Engineer: The target is a phage integrase SAM-like domain-containing protein from Limosilactobacillus reuteri: MVQVGKKRAIKFWKYYKEWYETYKYGDVRDVTYQRYILTGKQIKKLAPDLMLDKITRADIQKLINAYGQTHEKVTVRNFYRLLEAPIRDAVYEGWISRDPCYKIRITSQVRRKRNLRNG

The starting binder is a nanobody, numbered sequentially: QVQLQESGGGLVQAGGSLRLSCAASGNIGRSNPMGWYRQAPGKEREFVASITSYGRTNYADSVKGRFTISRDNAKNTVYLQMNSLKPEDTAVYYCAVRMMRLDDDSGPKQYWGQGTQVTVSS

Folding the sequences together gives this model.
Amino acid sequence: MVQVGKKRAIKFWKYYKEWYETYKYGDVRDVTYQRYILTGKQIKKLAPDLMLDKITRADIQKLINAYGQTHEKVTVRNFYRLLEAPIRDAVYEGWISRDPCYKIRITSQVRRKRNLRNG
Amino acid sequence: QVQLQESGGGLVQAGGSLRLSCAASGNIGRSNPMGWYRQAPGKEREFVASITSYGRTNYADSVKGRFTISRDNAKNTVYLQMNSLKPEDTAVYYCAVRMMRLDDDSGPKQYWGQGTQVTVSS
């Protein structure tokens, strides 16, 4: 029986990995599953010490900003979309006490190159 | 405690239909992905179909177009509608739930029901 509301002392990247191994393995096409794997690796790279039970809005914003240092805005938005469900599930279970995704801004320091010529 | 109870198996002629049910205890059926697997005599247990708590489904190629998995959240129950049954579908069908363990790097665990026999005769 799962105990609701009990805090979980687990790294966020470990939770993310267990989440997609639980919910996405066998449920999505291989290409889509690889996107979850790659996203998990980026979370581990950019926020290796972030704990699930201590995540704040500022922590998520820092992660998004860090990813946006080297990725264009569309790519950052897609990355963020792959975080929403596992975080929502953790909030529902009480493992995160407040929704840390409230008013997150998608940011990027990289502009999309549509045309290299002046037009 | 994880408890899964299958029902709805039986004997049916080829081309017929059966509907399997899996009742899950507590919050399991609403919060966790559930699925159906099957095992024929002398073969390994194989994936048949799965459904998430948000209603996304996936099917083995051998059953696509013939089987439909669905969920009734009010009854905490998952169903497998099996149409156009073939003798090759004869097997014990198991309900399963995948649950996160969230204890170090153990990974998720799959819990199983007792199984229900489906026999498709020629």

Where does it sit?

Analyst: Against the target's helical residues Y15, E18, W19, E21, T22, Y23 and D89, and loop residues including R8, I10, D27 and W95. Every structure and outcome here is computed, and none is confirmed by experiment. Each mutant is compared with the parent, the best design so far.

Engineer: What do N58→D in CDR2 and G107→K in CDR3 do?

Analyst: Predicted affinity decreases sharply, and no reliable pose emerges. N58 hydrogen-bonds to the backbone of target G26 and rests against D27, which might repel an aspartate. Lysine also adds bulk where G107 skims target E18 and E21.

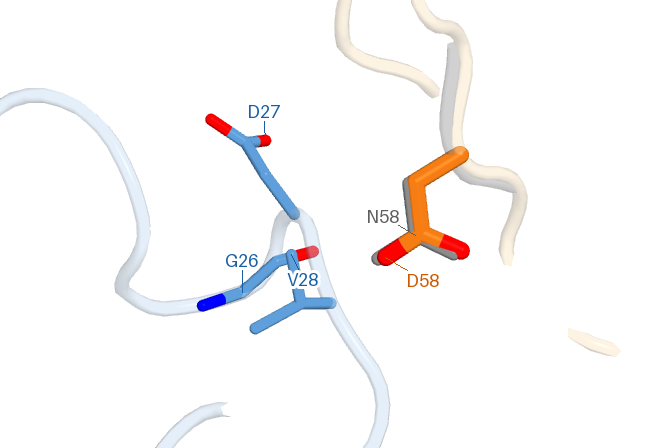
N58→D overlaid on the parent's pose near target G26, D27 and V28, with the old side chain gray, the new orange and the target blue. Each close-up shows one of several predicted models, with close polar atoms joined by dashes; the description keeps to bonds found in a majority of the models.

Engineer: And S50→N and Y54→F in CDR2, with D105→V and G107→Q in CDR3?

Analyst: This mutant underperforms badly in silico, leaving its placement uncertain. Phenylalanine lacks the hydroxyl for Y54's hydrogen bond to target D89, and valine cannot keep D105's salt bridge to target K14. The other replacements enlarge residues that hardly reach the target.

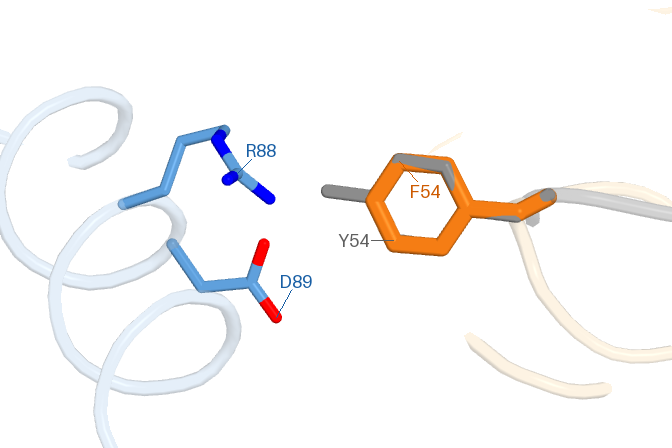
Y54→F overlaid on the parent's pose beside target R88 and D89.

Engineer: What about N58→H with D103→T in CDR3?

Analyst: Predicted affinity increases, making this the parent. The contacts don't explain it: H58 only grazes target G26, losing asparagine's hydrogen bond, T103 newly brushes target I10 and E18, and D105's salt bridge disappears.

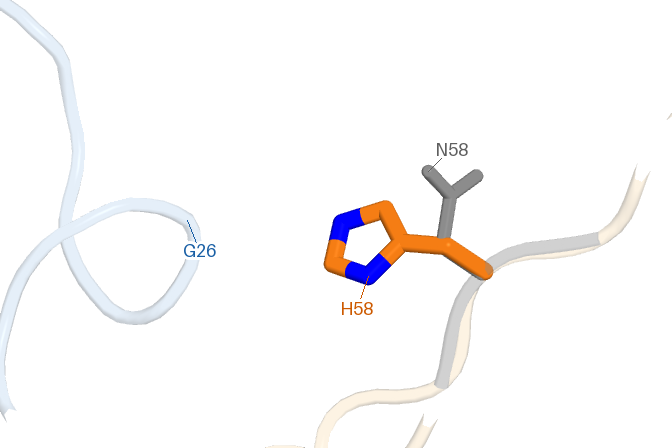
N58→H near target G26, with the old binder overlaid on the new pose.

Engineer: Suppose we combine S53→F and Y54→R in CDR2 with R98→W and M100→S in CDR3?

Analyst: Predicted affinity decreases steeply, with no trustworthy pose. M100 nestles among target Y15, E18, W19, T22, Y23 and W95, a largely aromatic patch that serine is probably too small and polar to fill. R98's hydrogen bond to the backbone of target E21 is also at risk, as is Y54's to target K24. S53 makes only glancing contact.

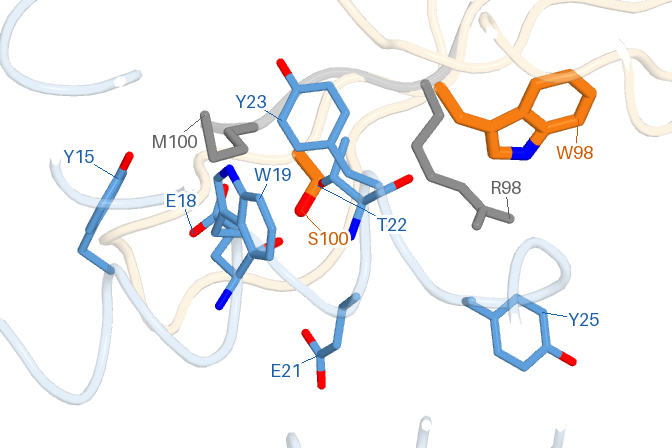
M100→S and R98→W overlaid on the parent's pose near target Y15, W19, T22 and Y23.

Engineer: How about D104→E and P108→V, both in CDR3?

Analyst: The pair falls far below the parent in predicted affinity and cannot be placed confidently. D104 just brushes target A9 and K14, while P108 lies against target E21 and T22. Proline's ring may also hold the loop in shape, which valine would do less well.

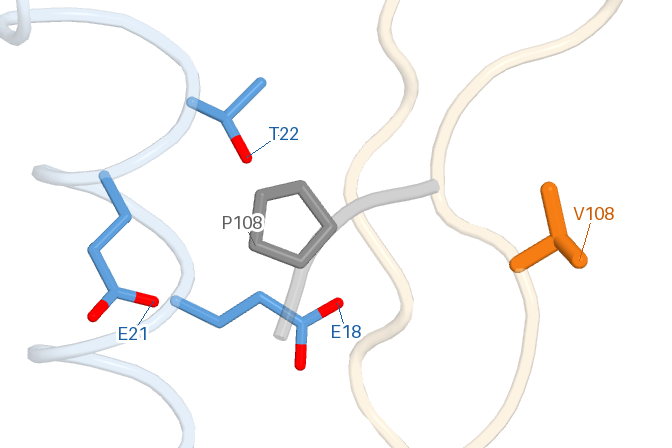
P108→V overlaid on the parent's pose beside target E18, E21 and T22.

Engineer: What comes of P33→L in CDR1, H58→D, and M99→H and L102→R in CDR3?

Analyst: A large decrease in predicted affinity, without a dependable pose. L102 sits against target R8, Y15 and W95, so arginine would bring charge into a greasy spot beside another positive residue. Aspartate again lands near target D27. P33 and, faintly, M99 touch target T22, and any of these replacements could contribute.

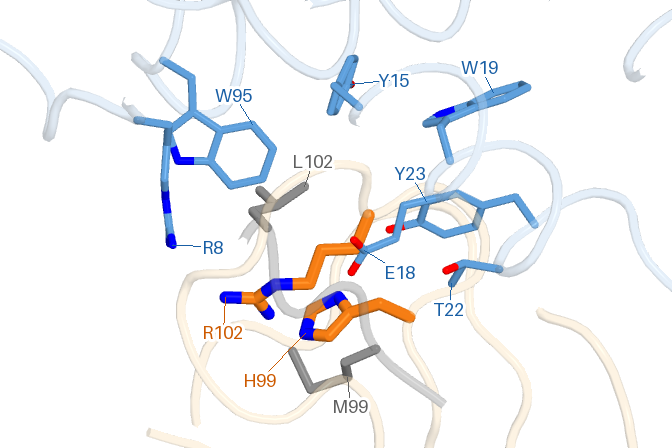
L102→R and M99→H overlaid on the parent's pose near target R8, Y15, T22 and W95.

Engineer: And R56→E in CDR2 with L102→R, T103→D and G107→S?

Analyst: It underperforms heavily in silico, its pose unresolved. L102→R recurs, which strengthens that suspicion without isolating it. E56 would also put negative charge near target D27, while T103 and G107 have only light contacts to lose.

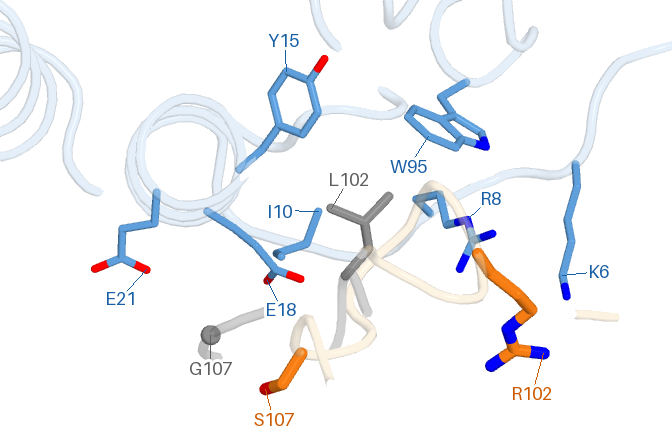
L102→R and G107→S overlaid on the parent's pose near target R8, Y15, E18 and W95.

Engineer: What happens with P33→L, Y54→L, D104→E and, also in CDR3, S106→G?

Analyst: This mutant outperforms the parent in silico and takes its place. The pose shifts: L33 meets target Y23 where proline met T22, and L54 trades contacts with target K24 and D27 for Y92. Leucine suits such aromatic faces. E104 gains a backbone hydrogen bond to target K14, and G106, like serine, skims target E18. In CDR1, R30 reaches target Y92 and E93, and S31 bonds to E93. The credit cannot be divided, but P33→L and D104→E are evidently tolerable in this company.

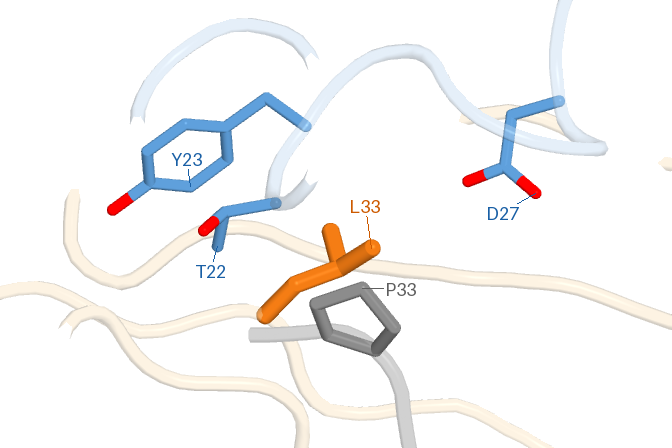
P33→L beside target T22, Y23 and D27.

Engineer: What about H58→N with D105→E?

Analyst: Predicted affinity is essentially unchanged, so the parent stays. Histidine and asparagine both hydrogen-bond to the backbone of target D27, and neither acid at 105 makes a lasting contact.

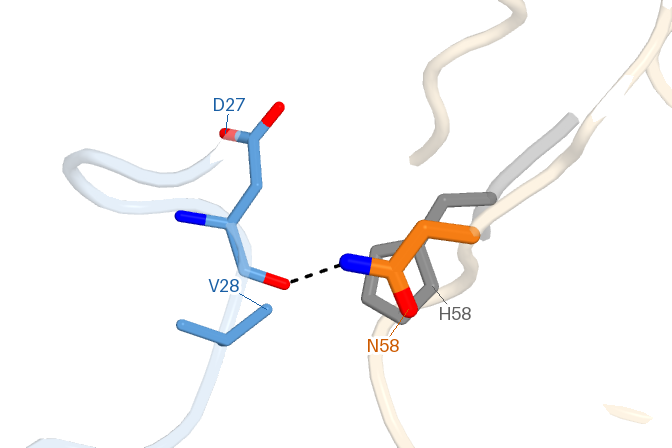
H58→N beside target D27 and V28.

Engineer: And N32→G in CDR1, with L54→Y, E104→D and P108→Y?

Analyst: Predicted affinity decreases greatly. G32 loses N32's backbone hydrogen bond to target Y23, perhaps because glycine loosens the loop, and R30 and S31 lose their hold on target E93. Y108 keeps target E21 and T22 but gives up E18. Y54 still meets target Y92, and D104 even forms a salt bridge with target K14, which does not rescue the combination.

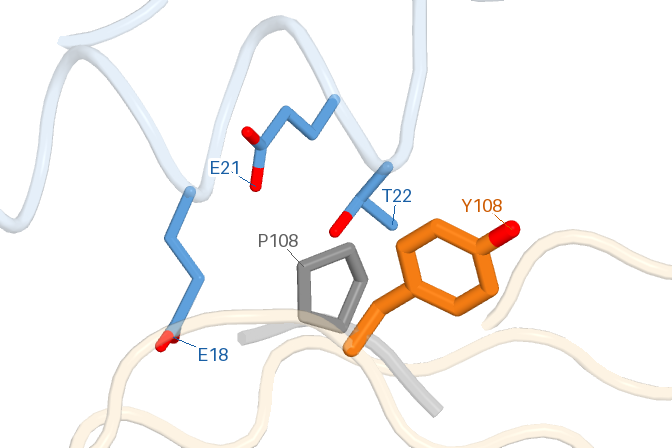
P108→Y beside target E18, E21 and T22.

Engineer: How does S31→G with D105→E fare?

Analyst: It outperforms in silico and becomes the parent. Glycine surrenders serine's hydrogen bonds to target E93, but the pose shifts: R30 forms a salt bridge with E93, S53 hydrogen-bonds to target Y23, and L54 adds target D89. E105 still has no stable partner and belongs to the earlier neutral pair, so I suspect the smaller residue at 31 lets the loops resettle, though it is never tested alone.

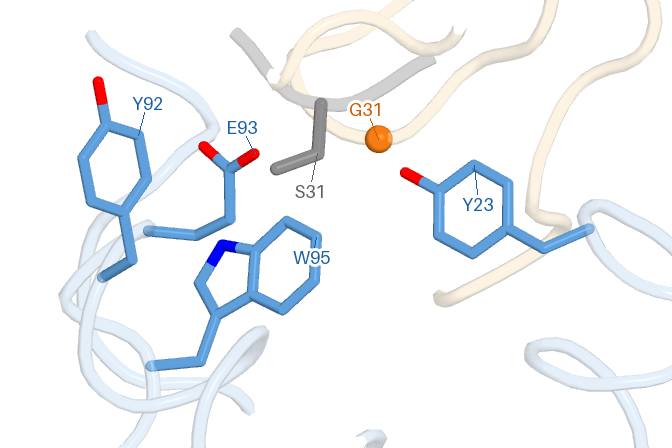
S31→G beside target Y23, Y92, E93 and W95.

Engineer: What do L33→H and L54→V give?

Analyst: A decrease in predicted affinity. Where L33 only grazes the target, histidine rests on Y23 and hydrogen-bonds to D89. However, the shorter V54 keeps target Y92 while losing D89, and the bonds from S53 to target Y23, R101 to target E21 and K109 to the backbone of target E18 disappear. Those losses may outweigh the gains.

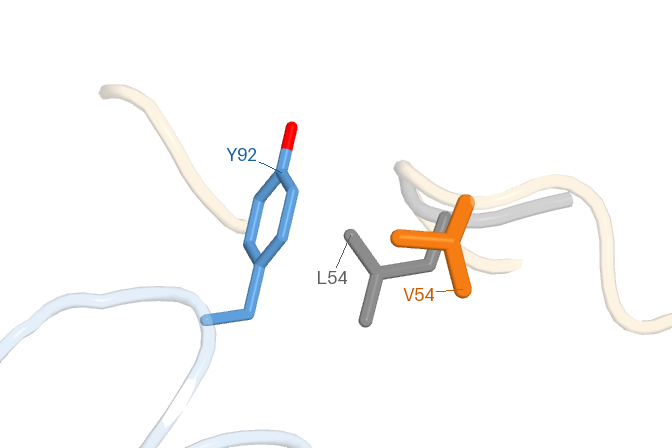
L54→V beside target Y92, with the old binder overlaid on the new pose.

Engineer: And R98→N with L102→I?

Analyst: The mutant underperforms by a wide margin in silico. R98 reaches the backbones of target T22 and Y25, whereas the shorter asparagine reaches only T22. Isoleucine retains target I10 and E18 but loses leucine's R8 and W95, suggesting that shape matters alongside hydrophobicity. S53's bond to target Y23 goes too.

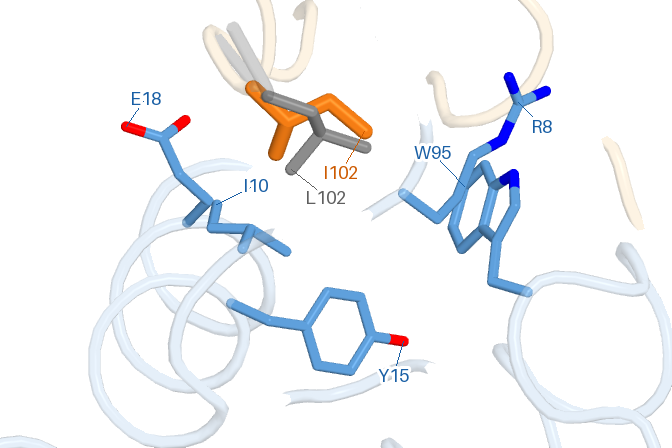
L102→I beside target R8, I10, Y15, E18 and W95.

Engineer: What about G31→L with S53→I?

Analyst: Predicted affinity decreases markedly. L31 gains contact with target D89, E93 and W95, but the pose moves and M100 loses W95. Isoleucine cannot make serine's hydrogen bond to target Y23, and N32's bond there also breaks. The added bulk plausibly displaces more useful contacts.

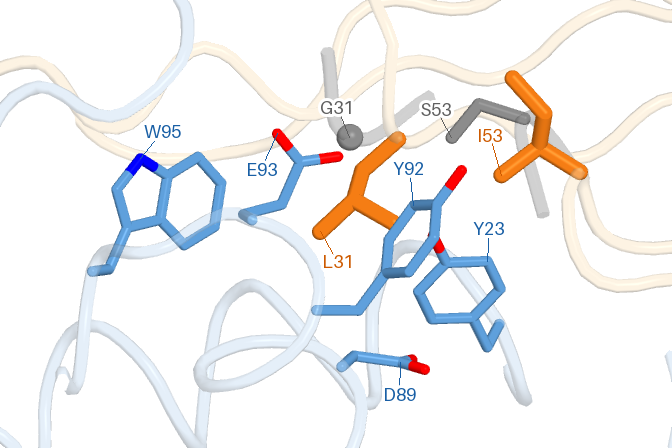
G31→L and S53→I near target Y23, D89, Y92, E93 and W95.

Engineer: And L33→Y with R56→Y?

Analyst: Here predicted affinity decreases substantially. In this parent, R56 forms a salt bridge with target D89, while uncharged Y56 finds no steady partner. Y33 presses on target T22 and Y23, but the pose shifts, N32 and S53 lose their bonds to Y23, and L102 leaves target I10.

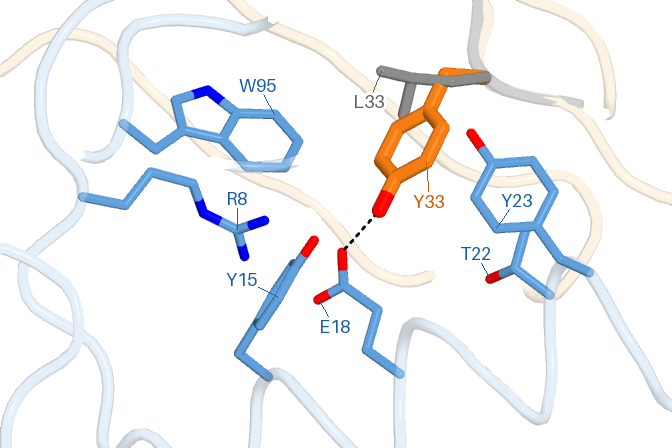
L33→Y near target T22, Y23 and W95, with the old binder overlaid on the new pose.

Engineer: Which design is best overall?

Analyst: The one carrying S31→G, P33→L, Y54→L, N58→H, D103→T, D104→E, D105→E and S106→G. It far outperforms the start in silico, with a confidently modelled interface: QVQLQESGGGLVQAGGSLRLSCAASGNIGRGNLMGWYRQAPGKEREFVASITSLGRTHYADSVKGRFTISRDNAKNTVYLQMNSLKPEDTAVYYCAVRMMRLTEEGGPKQYWGQGTQVTVSS

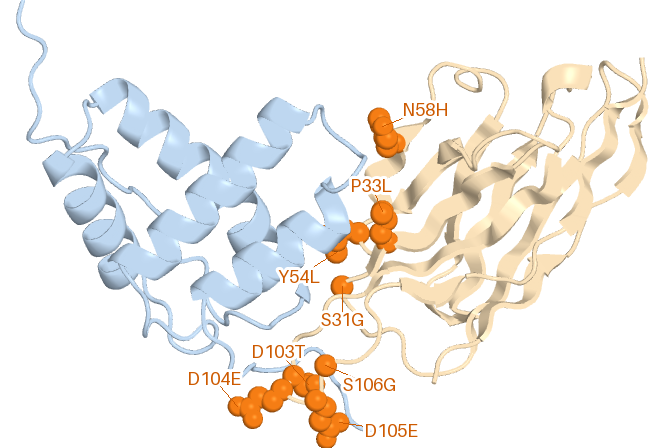
The final complex, with the target pale blue, the binder pale orange and side chains differing from the start as orange spheres.

Engineer: So what does this target want?

Analyst: The predictions favor a hydrophobic CDR3 center, with M100 among target Y15, W19, Y23 and W95, and L102 against target R8, I10 and W95. Around it they favor positive side chains facing the target's acids: R30 at E93, R56 at D89, R101 at E18 and E21, and K109 at E18. R98 supplies the reach to bond with the backbone of target T22 and Y25.

They also favor glycine at 31, N32 and S53 bonding to target Y23, leucine at 54 against target Y92, and histidine or asparagine at 58. With the caution that every replacement comes in a group, they argue against aspartate at 58, arginine or isoleucine at 102, shortening R98 or M100, replacing P108, and bulk at 31 or 53 that adds contacts while disturbing the network around target Y23.